Q: The target is a YbjN domain-containing protein from a Myxococcales bacterium.

Target sequence: MNIDMLVQQIASYRGWPMVRTQPGAFKIEVATTQGRTQVVQIHTGRDPDGRPMAFIWSVICEVSGIGDPYYLLRLNADLAYGALAVRDRNVILVETQLIESADAEEVTRAVFYVARYADDLEKQVYGDEDLN

Starting minibinder, the first template: RKFELPDRELTQDEFFDVLADYVLPDDSVYTLEVYPRDDGGIPYNILKYTVRIGDDEDIYYFAQNGDKFKFLSYEQ

Predicted complex (target, then binder):
């Protein structure tokens, strides 16, 4: 499956605006809740055997917004999609999929949940919510 | 010819072939915008592809109703 076709297919089917910034690199605007949107990015890479992989990810916040990094590690244990990570100065949520075995449903669910989880966590970081 | 896209309803597979063959060159940069619409209570989408190759910009409009698609217009 060609990743450029696959991403275009899911965006058009779900009604998600998107940009291809270069071959193999995309930004998708996913509607989450109450008129909010979350940007999910997709880029291509390879696994250790050289097989094409899709990296599906979204930015949550800057690292400075996190008081306790062990909270993020505890959340990782319960995520159905993706994993929390630090890249550069950002906390991100990232899901990976082997492109040759992925289908539109699998990628759609990954994009949706990465957007939903990242948006929910962003709200928690910028609110005054008790983390308990 | 690239500007003579089918003037009929396309299946999803046909739509993706049209995009690959005529609308989205392999190394293009593009934007898809989605505009929800309603025709007599039947929802559909207008898909707007803005495609850039160098300094040129081409705009293609399609209608989408479920898994059926139709080319609407082209702008340069």

A: All structures and binding outcomes here are computed predictions, with no measurement behind them.

Q: What does Y30->K, in the binder's first strand, do?

A: Predicted affinity is far lower. Y30 lies against target M18 and R20, and its backbone hydrogen-bonds to the backbone of R20. With lysine, the binder has no reliable placement on the target. The likely costs are losing the broad aromatic surface and putting a positive charge beside an arginine.

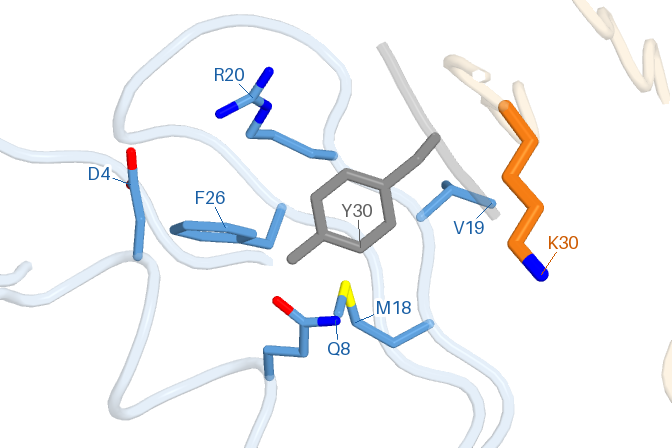
Y30->K near target M18, V19 and R20, with the old side chain gray, the new one orange and target residues blue. In every panel, a dashed line is a polar contact in that particular model; a bond that most other predictions lack is treated as absent in the text.

Q: How about D27->F, in the loop before that strand?

A: The modelled interaction gets weaker. Aspartate and phenylalanine both only graze target R20 and P23, so the contacts don't explain the loss.

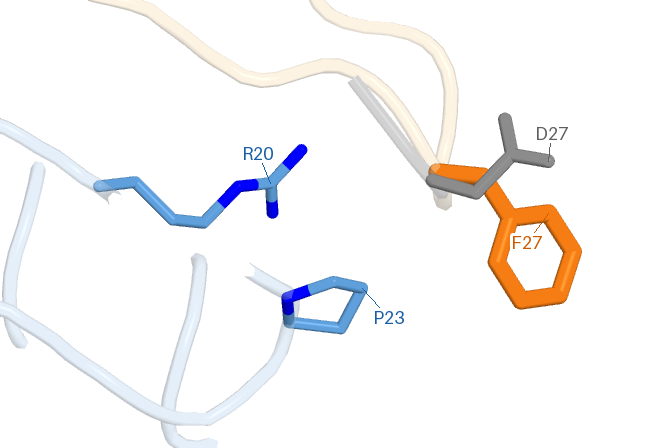
D27->F beside target R20 and P23.

Q: Back in the first strand, what comes of L32->A?

A: It is predicted to be damaging. L32 rests against target A11 and M18 and shares a backbone hydrogen bond with M18. Alanine keeps both interactions with M18 but no longer reaches A11. Binder F16 picks up a contact with target Q8, which apparently doesn't make up for the shorter side chain.

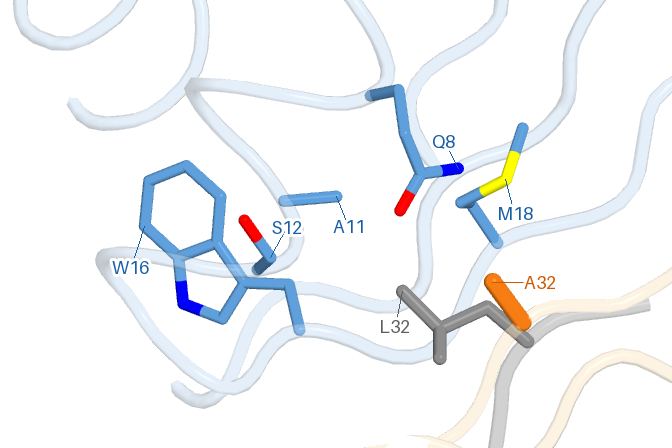
L32->A with target Q8, A11 and M18.

Q: And L32->G?

A: Predicted affinity is much lower than the template's. Glycine has no side chain to take over leucine's contacts with target A11 and M18, and no convincing complex emerges. Its flexibility may also loosen the strand where it pairs with the target's backbone.

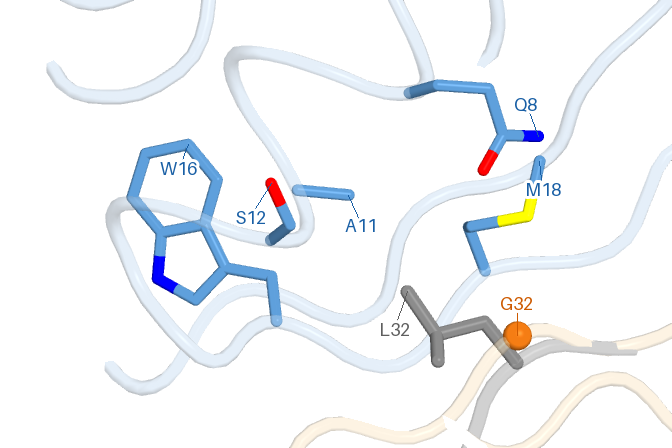
L32->G among target A11, S12 and M18.

Q: What happens with N45->T, in the second strand?

A: This change is predicted to be tolerated, with about the same result as the template. N45 just brushes target G15, and threonine makes no consistent contact, so there seems to be little to lose. The template keeps asparagine.

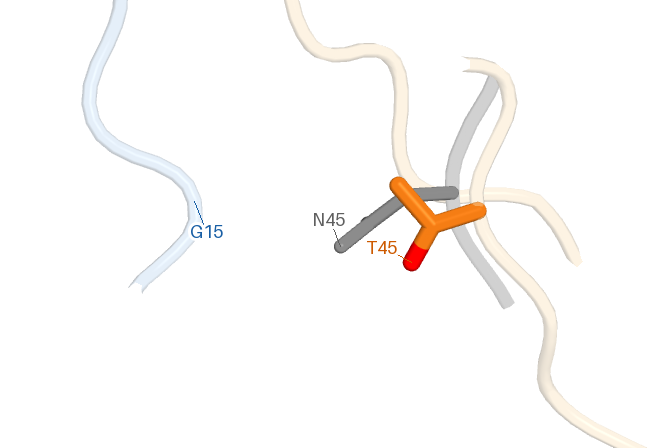
N45->T shown with target G15.

Q: How does the L32->E variant fare?

A: The modelled interaction gets much weaker. Leucine's fit against target A11 and M18 gives way to an uncertain binding mode. A plausible reason is that glutamate brings a negative charge into a partly buried spot, where it must shed water without an opposite charge to compensate.

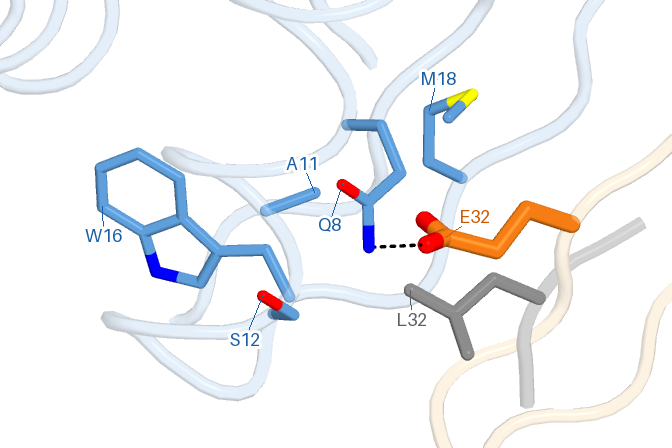
L32->E near target A11, W16 and M18.

Q: In the binder's first helix, what about L19->R?

A: It is predicted to be severely damaging. L19 leans on Q8 in the target's helix, whereas the arginine variant cannot be placed with confidence. A long, charged side chain is probably hard to accommodate where these helices meet.

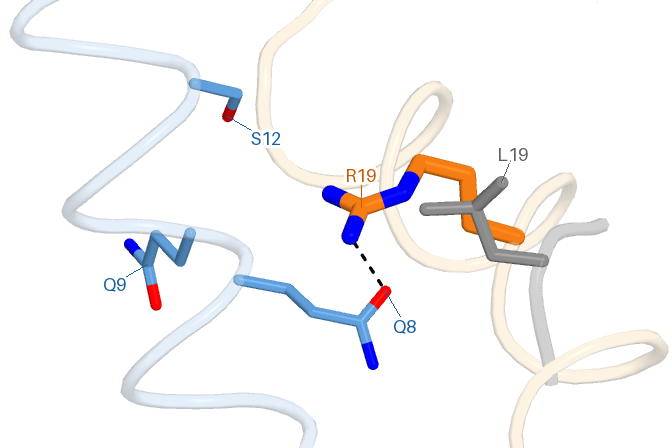
L19->R alongside target Q8, Q9 and S12.

Q: What is the effect of Y49->N, in the second strand?

A: Predicted affinity is far lower. Y49 both presses against target Q8 and hydrogen-bonds to it, and with asparagine the bound arrangement is unresolved. Asparagine can form hydrogen bonds too, but it is presumably too short to reach this partner or replace the ring's surface.

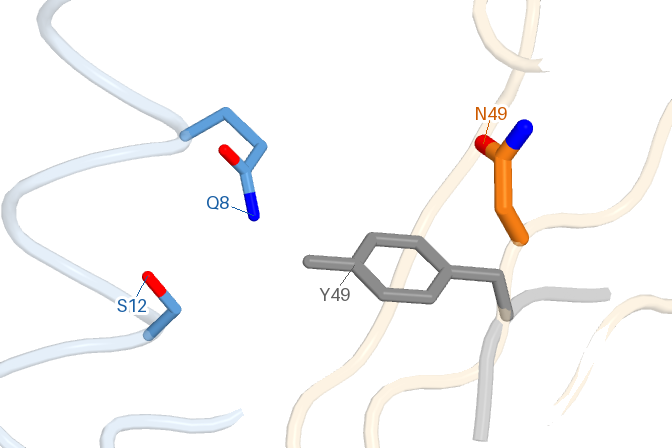
Y49->N with target Q8 and S12, the variant overlaid on the template's pose.

Q: And D26->E, in the loop before the first strand?

A: Predicted affinity is essentially unchanged. Both residues hydrogen-bond to target R20 through their backbone, which may be why a longer side chain with the same charge matters so little. D26 stays in the template.

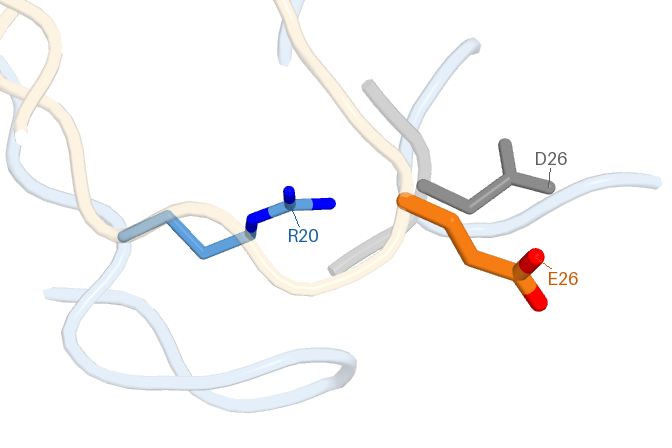
D26->E next to target R20.

Q: What does L32->N give?

A: A much weaker modelled interaction. Where leucine meets target A11 and M18, asparagine leaves the binder without a dependable fit. Its polar amide sits close to the backbone, so it may give up leucine's nonpolar contacts without reaching a hydrogen-bond partner.

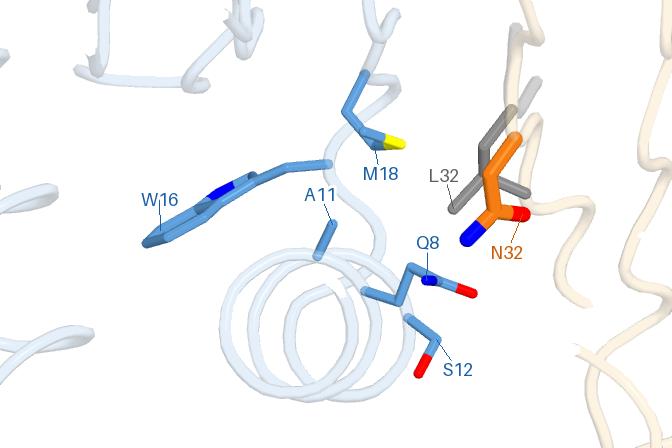
L32->N with target Q8, A11 and M18.

Q: How does L19->H compare with the template?

A: Its predicted affinity is lower. Leucine's contact with target Q8 has no clear counterpart, because the histidine variant's position is uncertain. Together with the arginine result, this suggests that the site prefers an aliphatic side chain to these more polar ones.

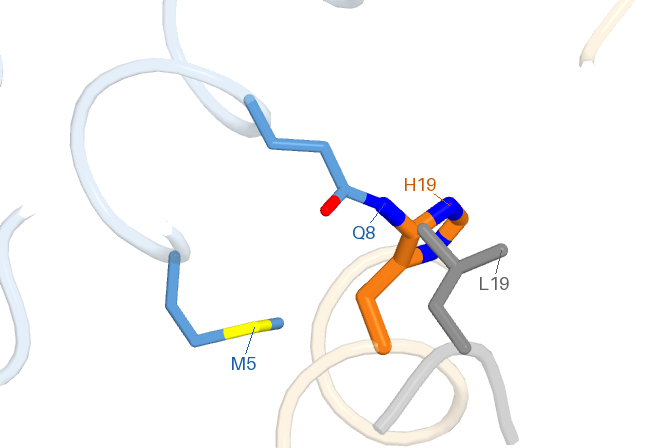
L19->H beside target M5 and Q8.

Q: Further along the first strand, what about V34->E?

A: That is predicted to be damaging. V34 sits against G15 in a target loop, and glutamate yields no well-defined complex. Glycine leaves the target's backbone exposed, and compact valine, which also favors strands, probably suits that close approach better than a long, charged residue.

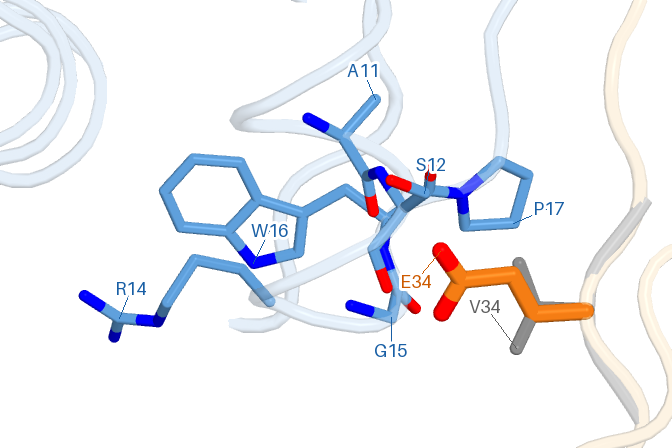
V34->E near target S12, G15 and W16, the variant overlaid on the template's pose.

Q: What happens with L32->M?

A: Predicted affinity is higher, and this variant becomes the template. Methionine preserves the contacts with target A11 and M18 and the backbone hydrogen bond to M18, while also touching target S12. Its longer, unbranched chain seems to extend more easily toward the target's helix.

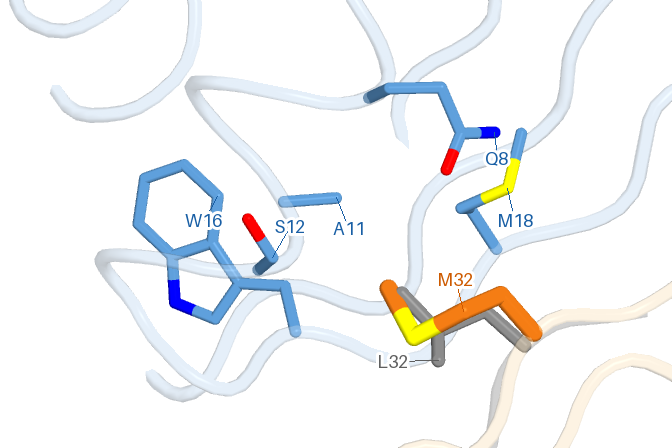
L32->M among target A11, S12 and M18.

Q: On that template, what does M32->Q do?

A: The modelled interaction gets much stronger, so Q32 is carried into the template. Glutamine gives up methionine's contacts with target A11 and S12 but retains both interactions with M18. It now lies against target Q8 and hydrogen-bonds to that residue's backbone.

Elsewhere, binder F16 gains a contact with target Q8, binder Y30 a hydrogen bond to target D4, and binder N45 one to the backbone of target S12. Glutamine probably combines enough reach with a hydrogen-bond donor, helping the whole interface settle. That would fit the earlier variants, since asparagine is shorter and charged glutamate cannot donate such a bond.

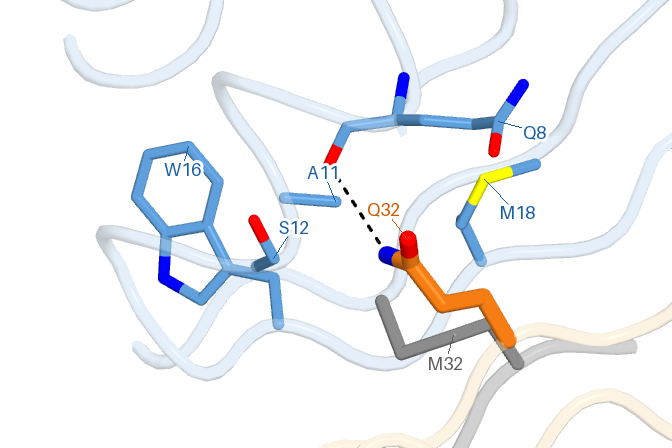
M32->Q with target Q8, A11, S12 and M18.

Q: How about A20->M, in the first helix?

A: It is predicted to be strongly damaging. A20 has no consistent contact with the target, while methionine reaches target M5 and Q8. Binder F16 also gains a contact with target Q9, and binder L24 one with Q8. However, binder Q32 trades its hydrogen bond to the Q8 backbone for one to the side chain, binder Y30 loses its bond to target D4, and binder V34 loses the contact it has with target S12 in the template. The added bulk appears to shift the interface, creating new contacts at the expense of more useful ones.

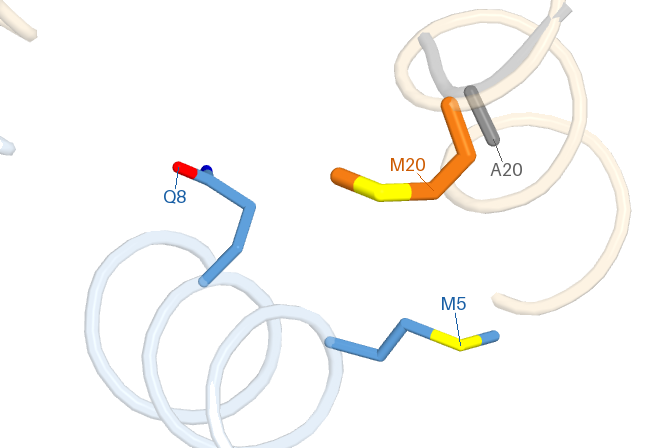
A20->M near target M5 and Q8, the template binder overlaid on the variant's pose.

Q: What comes of D27->Y, in the loop?

A: Predicted affinity is much lower. D27 has only glancing contact with target R20 and P23, yet the tyrosine variant has no trustworthy bound position. Those light contacts don't account for so large an effect.

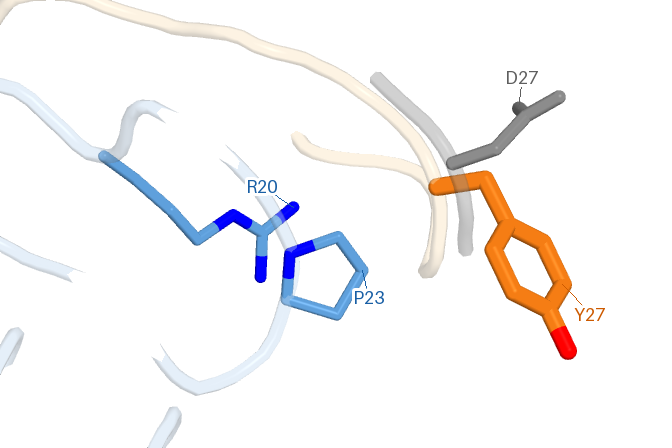
D27->Y shown with target R20 and P23.

Q: And V34->F, in the first strand?

A: The modelled interaction gets far weaker. In this template valine nestles against target S12 and G15, and with phenylalanine the prediction settles on no clear complex. The ring may be too large, which, like the glutamate result, points to a preference for a compact residue.

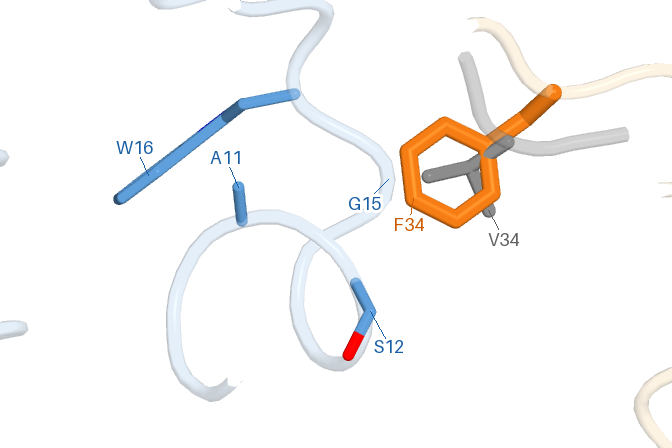
V34->F beside target S12, G15 and W16.

Q: What does the loop change P25->Q do?

A: It is predicted to be very damaging. The backbone of P25 hydrogen-bonds to target R20, and the glutamine variant's placement is doubtful. Glutamine has the same backbone carbonyl, so proline's contribution may be the rigidity that holds it in position.

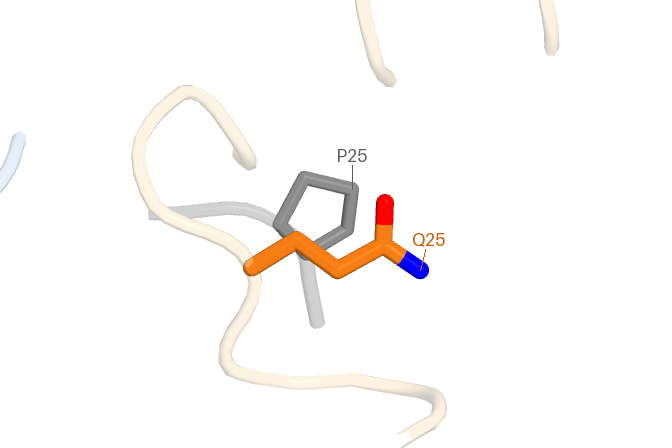
P25->Q, with no target residue near enough to be drawn.

Q: How does D27->L fare?

A: Predicted affinity is far lower. Aspartate only skims target R20 and P23, and leucine leaves the binding mode undetermined, so again the contacts offer no explanation. Since phenylalanine, tyrosine and leucine all do worse, aspartate may support the loop's shape or supply a helpful negative charge near R20.

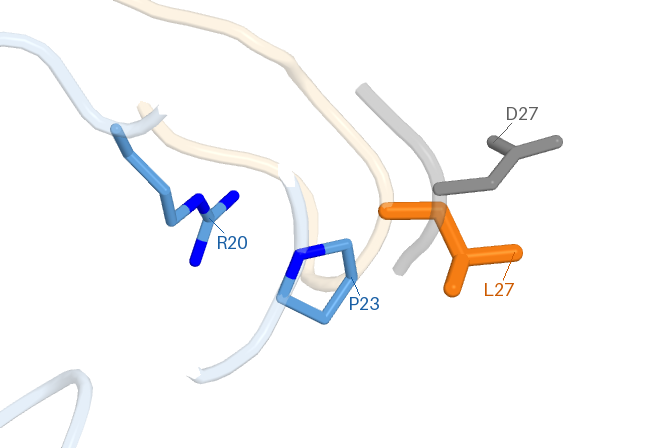
D27->L near target R20 and P23.

Q: Which design is best overall?

A: It is the template with Q32, reached through L32->M and then M32->Q. It differs from the start only by L32->Q, its predicted affinity is far higher, and its interface is modelled with confidence.

Final sequence: RKFELPDRELTQDEFFDVLADYVLPDDSVYTQEVYPRDDGGIPYNILKYTVRIGDDEDIYYFAQNGDKFKFLSYEQ

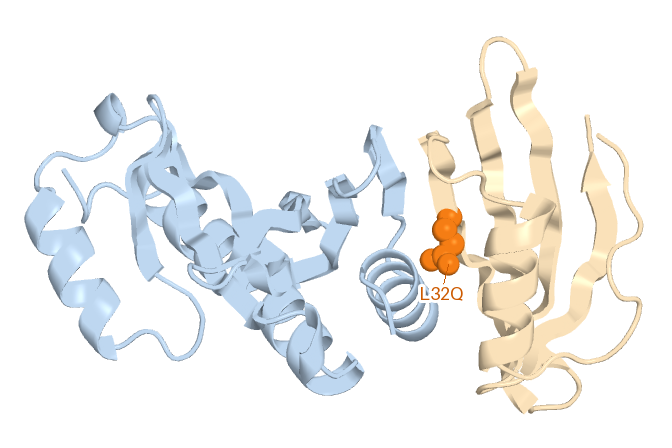
The whole final complex, with the target pale blue, the binder pale orange and the side chain from L32->Q as orange spheres.

Q: What does this target want from a binder?

A: The predictions favor a binder strand that pairs with the backbone of target M18 and R20 while its side chains reach the neighboring helix, especially Q8. At binder position 32 they prefer a long, uncharged, unbranched side chain, with glutamine best among those tried. They favor tyrosine at 30, covering target M18 and R20 and hydrogen-bonding to D4 and Q8, tyrosine at 49 against target Q8, and compact valine at 34 against target S12 and G15.

In the binder's loop, the backbones of P25, D26 and S28 hold target R20. The predictions favor keeping P25 and D27, while position 26 accepts either acidic residue. In the binder's helix, they favor leucine at 19 and small alanine at 20. Binder F16 against target M5 and Q8, and binder Q12, N45, L47, Q64 and G66 around target S12 and Y13, add to the modelled interface, though of these only N45 is varied, before it gains its hydrogen bond.

The predictions argue against short or negatively charged residues at binder position 32, lysine at 30, asparagine at 49, glutamate or phenylalanine at 34, and arginine or histidine at 19. They also disfavor large hydrophobic residues at 20 and 27, even though the original residues there make little or no contact with the target.